The starting design is a 66-residue helical minibinder that rests its first and third helices against a largely hydrophobic face of a Nudix hydrolase domain-containing protein from Thermoprotei.

Target: MVVKERKLIFKGNKISVIVEEILGRRGIYKAEIVEHPGAVVILPLKNDKIIMVKQHRPAIRGVLLELPAGTLEPGENPYSCAMRELEEETGYKAGRLELLGSFYASPGYSSEKLYAFLAEKLTQGEKKPEIDEDISVLEIEEDRVLEMVKRGEIEDSKTLSTLFLFYTKKKFS

Starting design: GESIEELARRMLATVDYEEFRRLAAEILRELEERGDPEFASFFRAMLPPIEDAQFPEERRRRRRRR

Modelled complex:
């Protein structure tokens, strides 16, 4: 595939919107692209409980139950980002941080790549949510989280993907 | 053979819808062979919202073709 033309439409604090004219295998088409620096999703495990957050999401005008997550800063590697975002959103520091896998949020239009981590051996740190974040922290039993998934009570795809990686590892490794 | 954990990582990481579908089916077959209906139920519950988020255009096309 060859990019014939690229036009920046909007440049925001976290994302840019771009239109590209692409010569693909079946001809020329236009692609609407959201460029995003990437993000982390963290599963903080405290004994038999998973630490989750209720996050206000303006785009859906609602609150979702999610794993802690955050956007990479310029030059920041995913491990550093995961440690920073976990502490900022929940107040915990991880004694052990393991990459579970990575995936794209919605590759049909977004470059956002997510790195999913398991965080263990948690210790108390300092909670510093951003001014635009309205976050409540919850500690939920692992078995309860599994039931919530089965009942469709967890709707956030990055959270579901990370939970899937975690439970698959726990069950079959 | 490839472990279920490795299949799961590949399924989530791929940007190819047909590969996503193939890997999902392979995971279900492995879960059935191991006799793990509880985990198979968990996987079946979470797969559609993941698929819809990652491949919304491809899911819509399949529904129209049926």

Residues numbered 100 and above are the target's, and lower numbers are the binder's. The binder's Leu12, Phe39, Phe42 and Ile50 cover the target helix around Phe164, while Asp36 and Glu38 form salt bridges with Lys171 and Lys150. All structures and binding outcomes here are computed, not measured. Each trial is compared with the parent sequence, the best design so far.

## Trial 1

Q: Glu5 touches Lys169, Leu12 nestles among Phe103, Ser161, Phe164 and Leu165, and Asp36 pairs with Lys171. What does E5K/L12F/D36F do?

A: The variant is predicted to bind far worse and is dropped. It cannot be placed reliably. Charge repulsion, crowding or the lost salt bridge could each contribute.

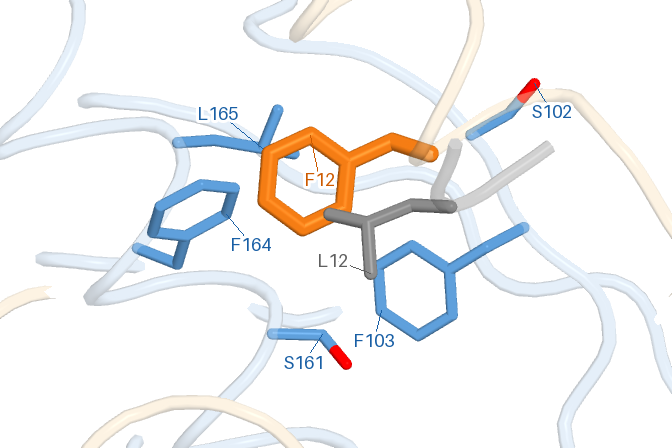
L12F, overlaid on the parent's pose near Phe103 and Phe164, with the old side chain gray, the new one orange and target residues blue. Here and below, any dashes link polar atoms that lie close in one sampled model; the text counts only contacts that most of the models share.

## Trial 2

Q: Glu5 lies against Lys169. What follows from E5W?

A: It is expected to enhance affinity and joins the parent sequence. Trp5 hydrogen-bonds to the Leu165 backbone and meets Thr168, Lys169 and Ser173. The indole probably helps by covering more surface while donating a hydrogen bond.

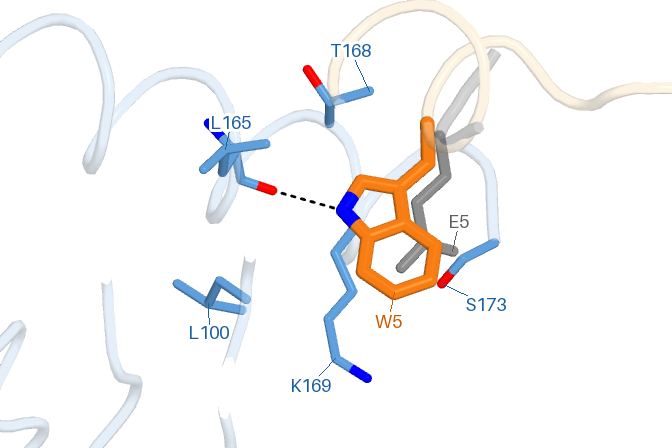
E5W beside Leu165, Thr168 and Lys169.

## Trial 3

Q: Leu31 contacts Phe172, Phe39 spans Phe164, Tyr167, Thr168, Lys171 and Phe172, and Pro56 grazes Ser106. How does L31P/F39W/P56M fare?

A: It is expected to be a much weaker binder and is discarded. Its pose is uncertain. Proline may disrupt the second helix, or tryptophan may not fit, but neither is tested alone.

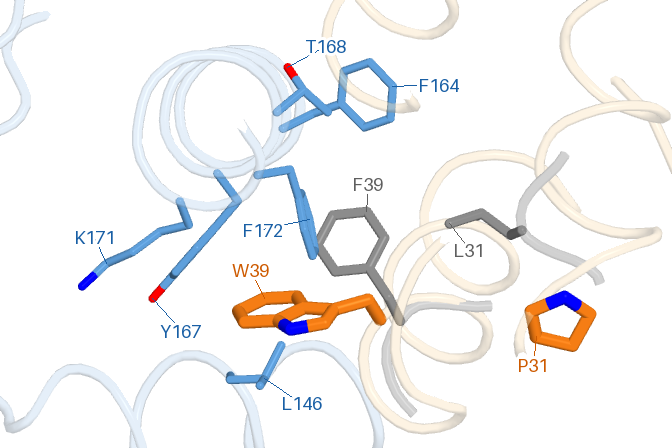
F39W and L31P near Tyr167 and Phe172.

## Trial 4

Q: Phe42 sits among Leu146, Val149, Lys150, Phe164 and Tyr167. What happens with F42I?

A: The mutation is predicted to destabilize the complex greatly, so Phe42 stays. Ile42 retains only Lys150, and Pro49 and Ile50 lose Leu160. Isoleucine seems too short to replace the ring.

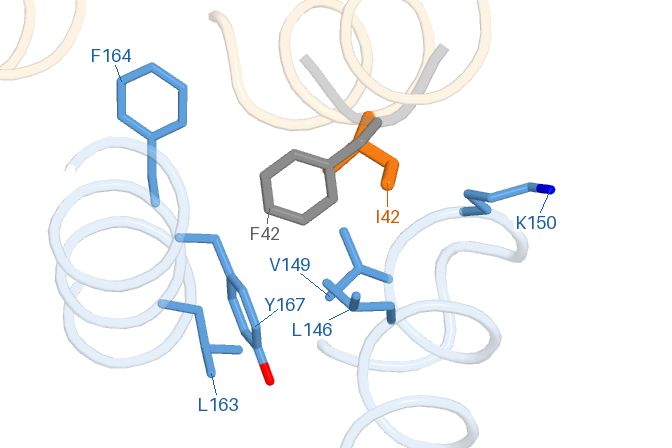
F42I with Leu146, Val149, Phe164 and Tyr167.

## Trial 5

Q: Val15, in a loop, rests against Tyr104 and Pro107. What is the effect of V15L?

A: It is expected to reduce affinity and is not kept. Leu15 touches the same residues, so contacts do not explain the loss. A longer side chain may fit less comfortably.

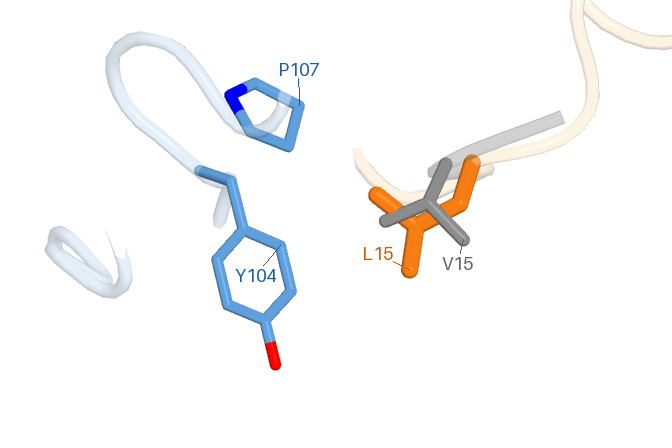
V15L beside Tyr104 and Pro107.

## Trial 6

Q: Arg66, the last residue, makes no lasting target contact. How does R66Q compare?

A: Predicted binding is about the same, and the parent sequence stands. Gln66 also stays clear of the target, which probably explains the indifference.

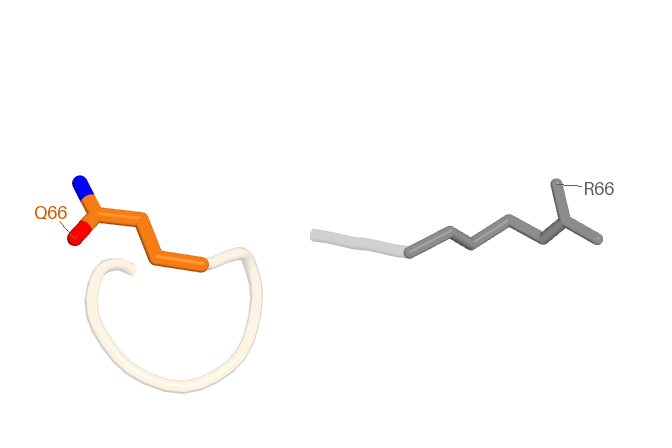
R66Q, with the parent overlaid on the new pose and no target residue nearby.

## Trial 7

Q: Ile50 lies against Leu160 and Ser161. What does I50T do?

A: The variant is predicted to bind much worse and is set aside. No dependable pose emerges. Threonine likely gives up hydrophobic cover and puts a hydroxyl against leucine.

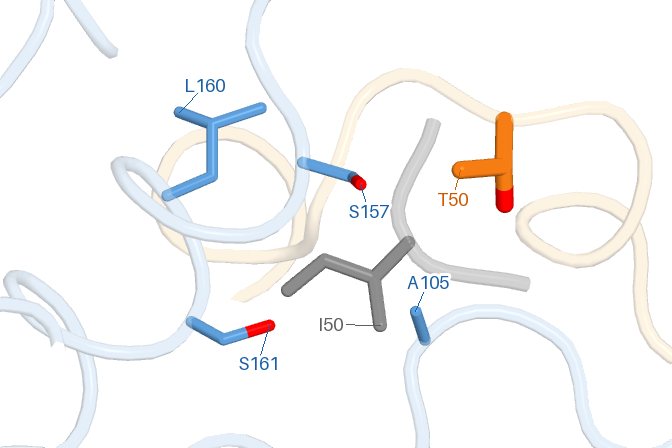
I50T, overlaid on the parent's pose near Leu160 and Ser161.

## Trial 8

Q: Ser3 brushes Phe172, Val15 contacts Tyr104 and Pro107, and Ala53's backbone hydrogen-bonds to Ser106. What comes of S3F/V15I/A53G?

A: Together they are expected to reduce affinity sharply, and none is kept. Phe3 finds no stable partner, Ile15 keeps valine's contacts, and Gly53 loses the hydrogen bond. Glycine may loosen the helix, though its share is unknown.

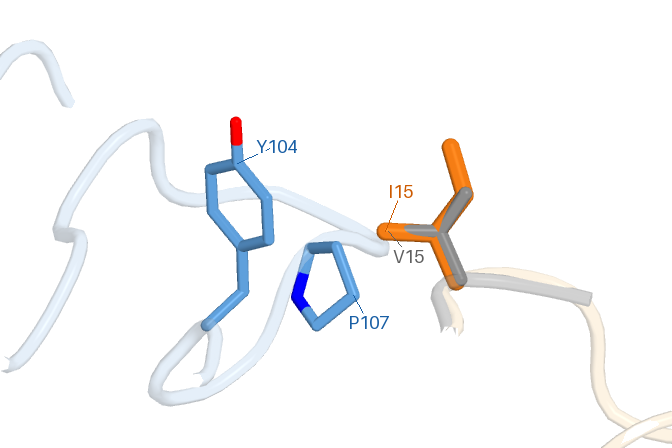
V15I beside Tyr104 and Pro107.

## Trial 9

Q: Glu38 pairs with Lys150, Ala53 bonds to Ser106, and Gln54 skims Phe103 through Pro107 and Ser161. How does E38N/A53E/Q54E fare?

A: A far weaker binder is expected, so the parent sequence remains. The model finds no convincing placement. Losing the salt bridge or burying new negative charges could be responsible.

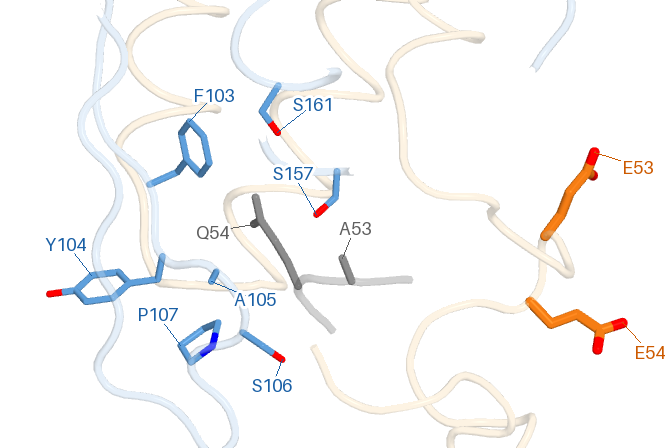
Q54E and A53E, overlaid on the parent's pose near Tyr104, Ser106 and Ser161.

## Trial 10

Q: Ser41 only just reaches Lys150. What follows from S41E?

A: Predicted affinity is essentially unchanged, and the mutation is not adopted here. Glu41 leans on Lys150 without forming a salt bridge, which apparently adds little.

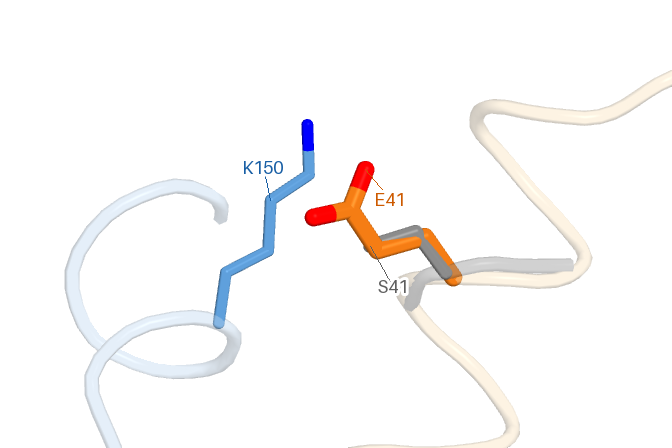
S41E beside Lys150.

## Trial 11

Q: Gln54 lightly contacts Phe103 through Pro107 and Ser161. What happens with Q54Y?

A: It is predicted to bind about equally well, so Gln54 stays. Tyr54 meets Phe103 and hydrogen-bonds to Ser161, but the contacts leave the lack of gain unexplained.

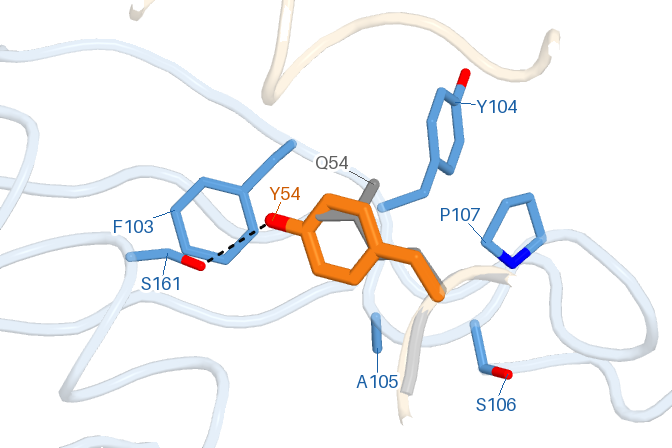
Q54Y near Phe103 and Ser161.

## Trial 12

Q: Leu12 now contacts Phe103, Ser161 and Leu165. What is the effect of L12Q?

A: It is predicted to destabilize the complex severely and is dropped. The binder's position becomes uncertain. A polar amide probably suits this greasy pocket poorly.

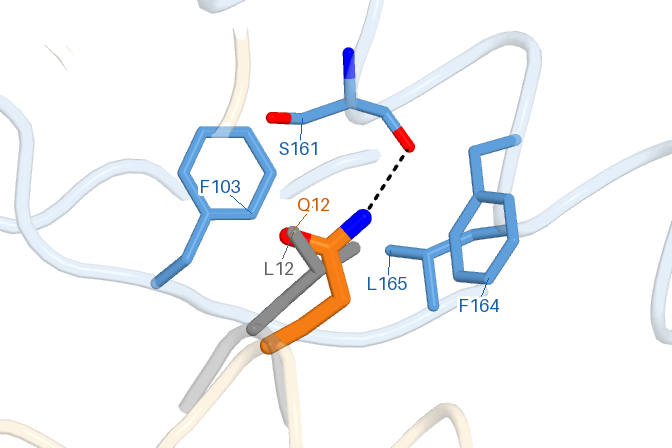
L12Q among Phe103, Ser161, Phe164 and Leu165.

## Trial 13

Q: Gln54 still sits loosely by Phe103 through Pro107 and Ser161. What does Q54K do?

A: The variant is expected to be a stronger binder and becomes the parent sequence. Lys54 hydrogen-bonds to the Tyr104 backbone. Its flexible chain and charged tip probably serve that carbonyl better than glutamine or tyrosine can.

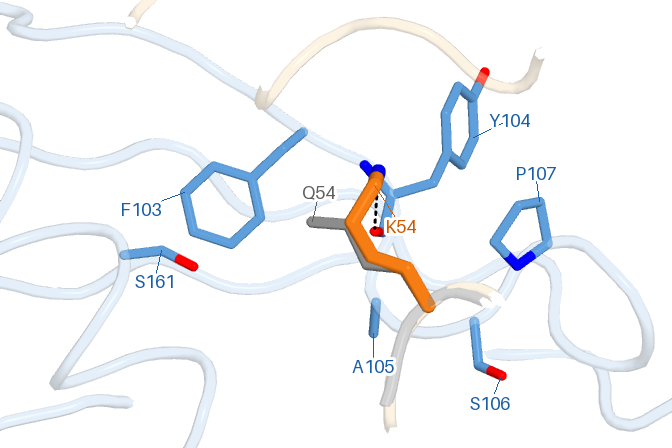
Q54K near Tyr104 and Ser106.

## Trial 14

Q: Arg9 hydrogen-bonds to the Leu100 backbone and lies along Leu165. How does R9H compare?

A: It is predicted to bind far worse, and Arg9 stays. No trustworthy pose results. In this parent sequence, the shorter histidine may be unable to replace both interactions.

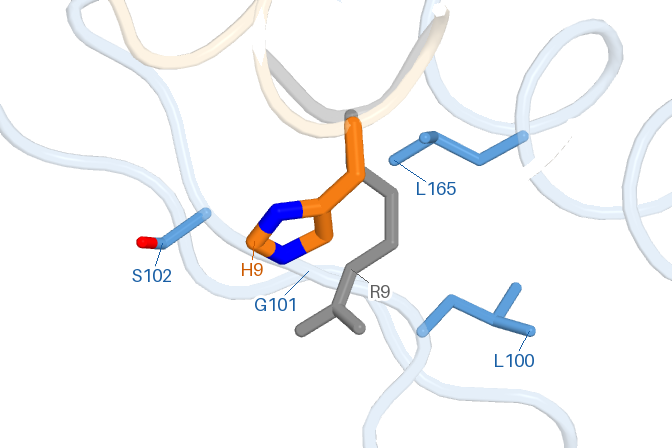
R9H near Leu100 and Leu165.

## Trial 15

Q: Val15 contacts Tyr104 and Pro107, Ser41 grazes Lys150, and Met46 covers Leu160 and Phe164. What comes of V15T/S41E/M46V?

A: The combination is predicted to stabilize the complex, and all three are carried forward. Thr15 and Val46 keep their predecessors' partners, and Glu41 rests on Lys150. Elsewhere, Trp5 gains Phe172 and Leu12 gains Phe164, while Arg9 loses Leu165 and Phe39 loses Phe164. The binder may settle slightly differently. S41E alone made little difference earlier, but no single mutation can be credited.

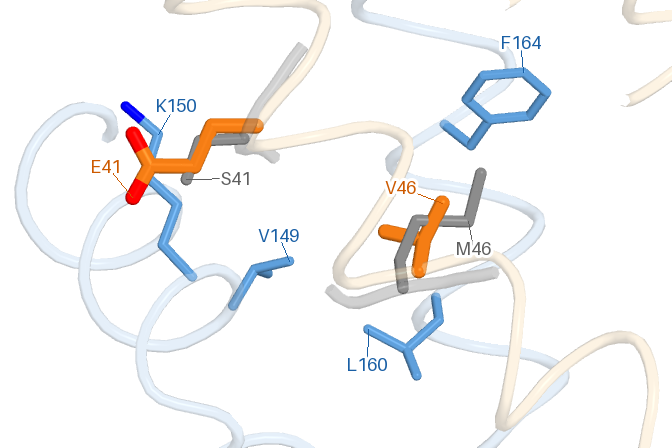
M46V and S41E with Lys150, Leu160 and Phe164.

## Trial 16

Q: Arg9 still bonds to the Leu100 backbone. What does R9H do in this parent sequence?

A: Little change in affinity is predicted, and Arg9 is retained. His9 merely brushes Leu100, Gly101 and Leu165, and Leu12 loses Phe103. Arginine may matter less now that it has left Leu165, though contacts do not fully explain the contrast with trial 14.

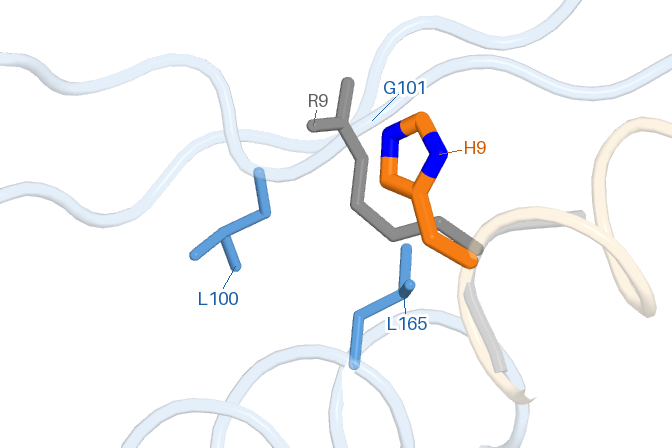
R9H near Leu100, Gly101 and Leu165.

## Trial 17

Q: Ile4 and Leu31 both touch Phe172, and Arg9 bonds to Leu100. How does I4Q/R9H/L31V fare?

A: It is expected to be a weaker binder and is not kept. Gln4 and Val31 still reach Phe172 and His9 bonds to the Leu100 backbone, but Trp5 loses Phe172. Since R9H alone was neutral here, poorer hydrophobic cover of Phe172 is a plausible cause.

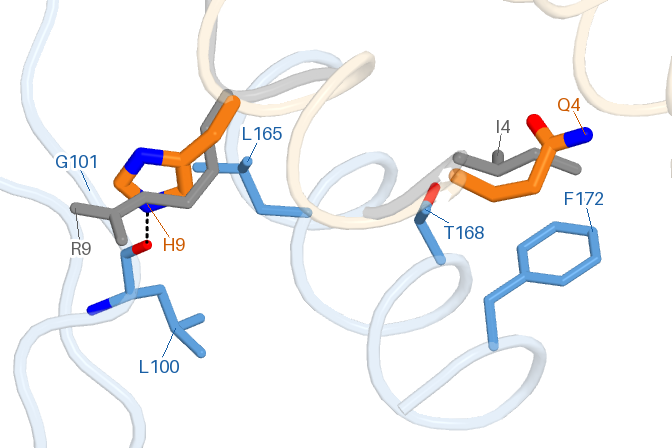
R9H and I4Q near Leu100 and Phe172.

## What the target wants

The best design comes from trial 15 and carries E5W/V15T/S41E/M46V/Q54K. It has a confidently modelled interface and is predicted to bind far better than the start.

Final design: GESIWELARRMLATTDYEEFRRLAAEILRELEERGDPEFAEFFRAVLPPIEDAKFPEERRRRRRRR

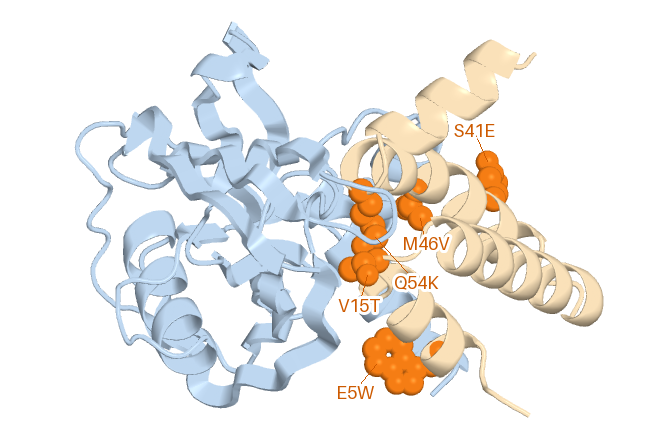
The final complex, with the target pale blue, the binder pale orange and side chains that differ from the start as orange spheres.

The predictions favor a hydrophobic core on the binder: leucine at 12 against Phe103 and Leu165, phenylalanine at 42 between Leu146 and Tyr167, and isoleucine at 50 on Leu160. Ile4, Leu31 and Phe39 cover Phe172, and Asp36 and Glu38 pair with lysines, though these were only mutated in groups.

At the edges, the predictions favor side chains that reach the target's backbone, namely tryptophan at 5 and lysine at 54. Arginine is the safer choice at 9, where histidine's cost depends on the surrounding sequence. Small side chains appear to suit 15, while 41 and 66 tolerate the changes tried. The mutations to avoid are polar residues at 12 or 50, a smaller aliphatic residue at 42 and added bulk at 15.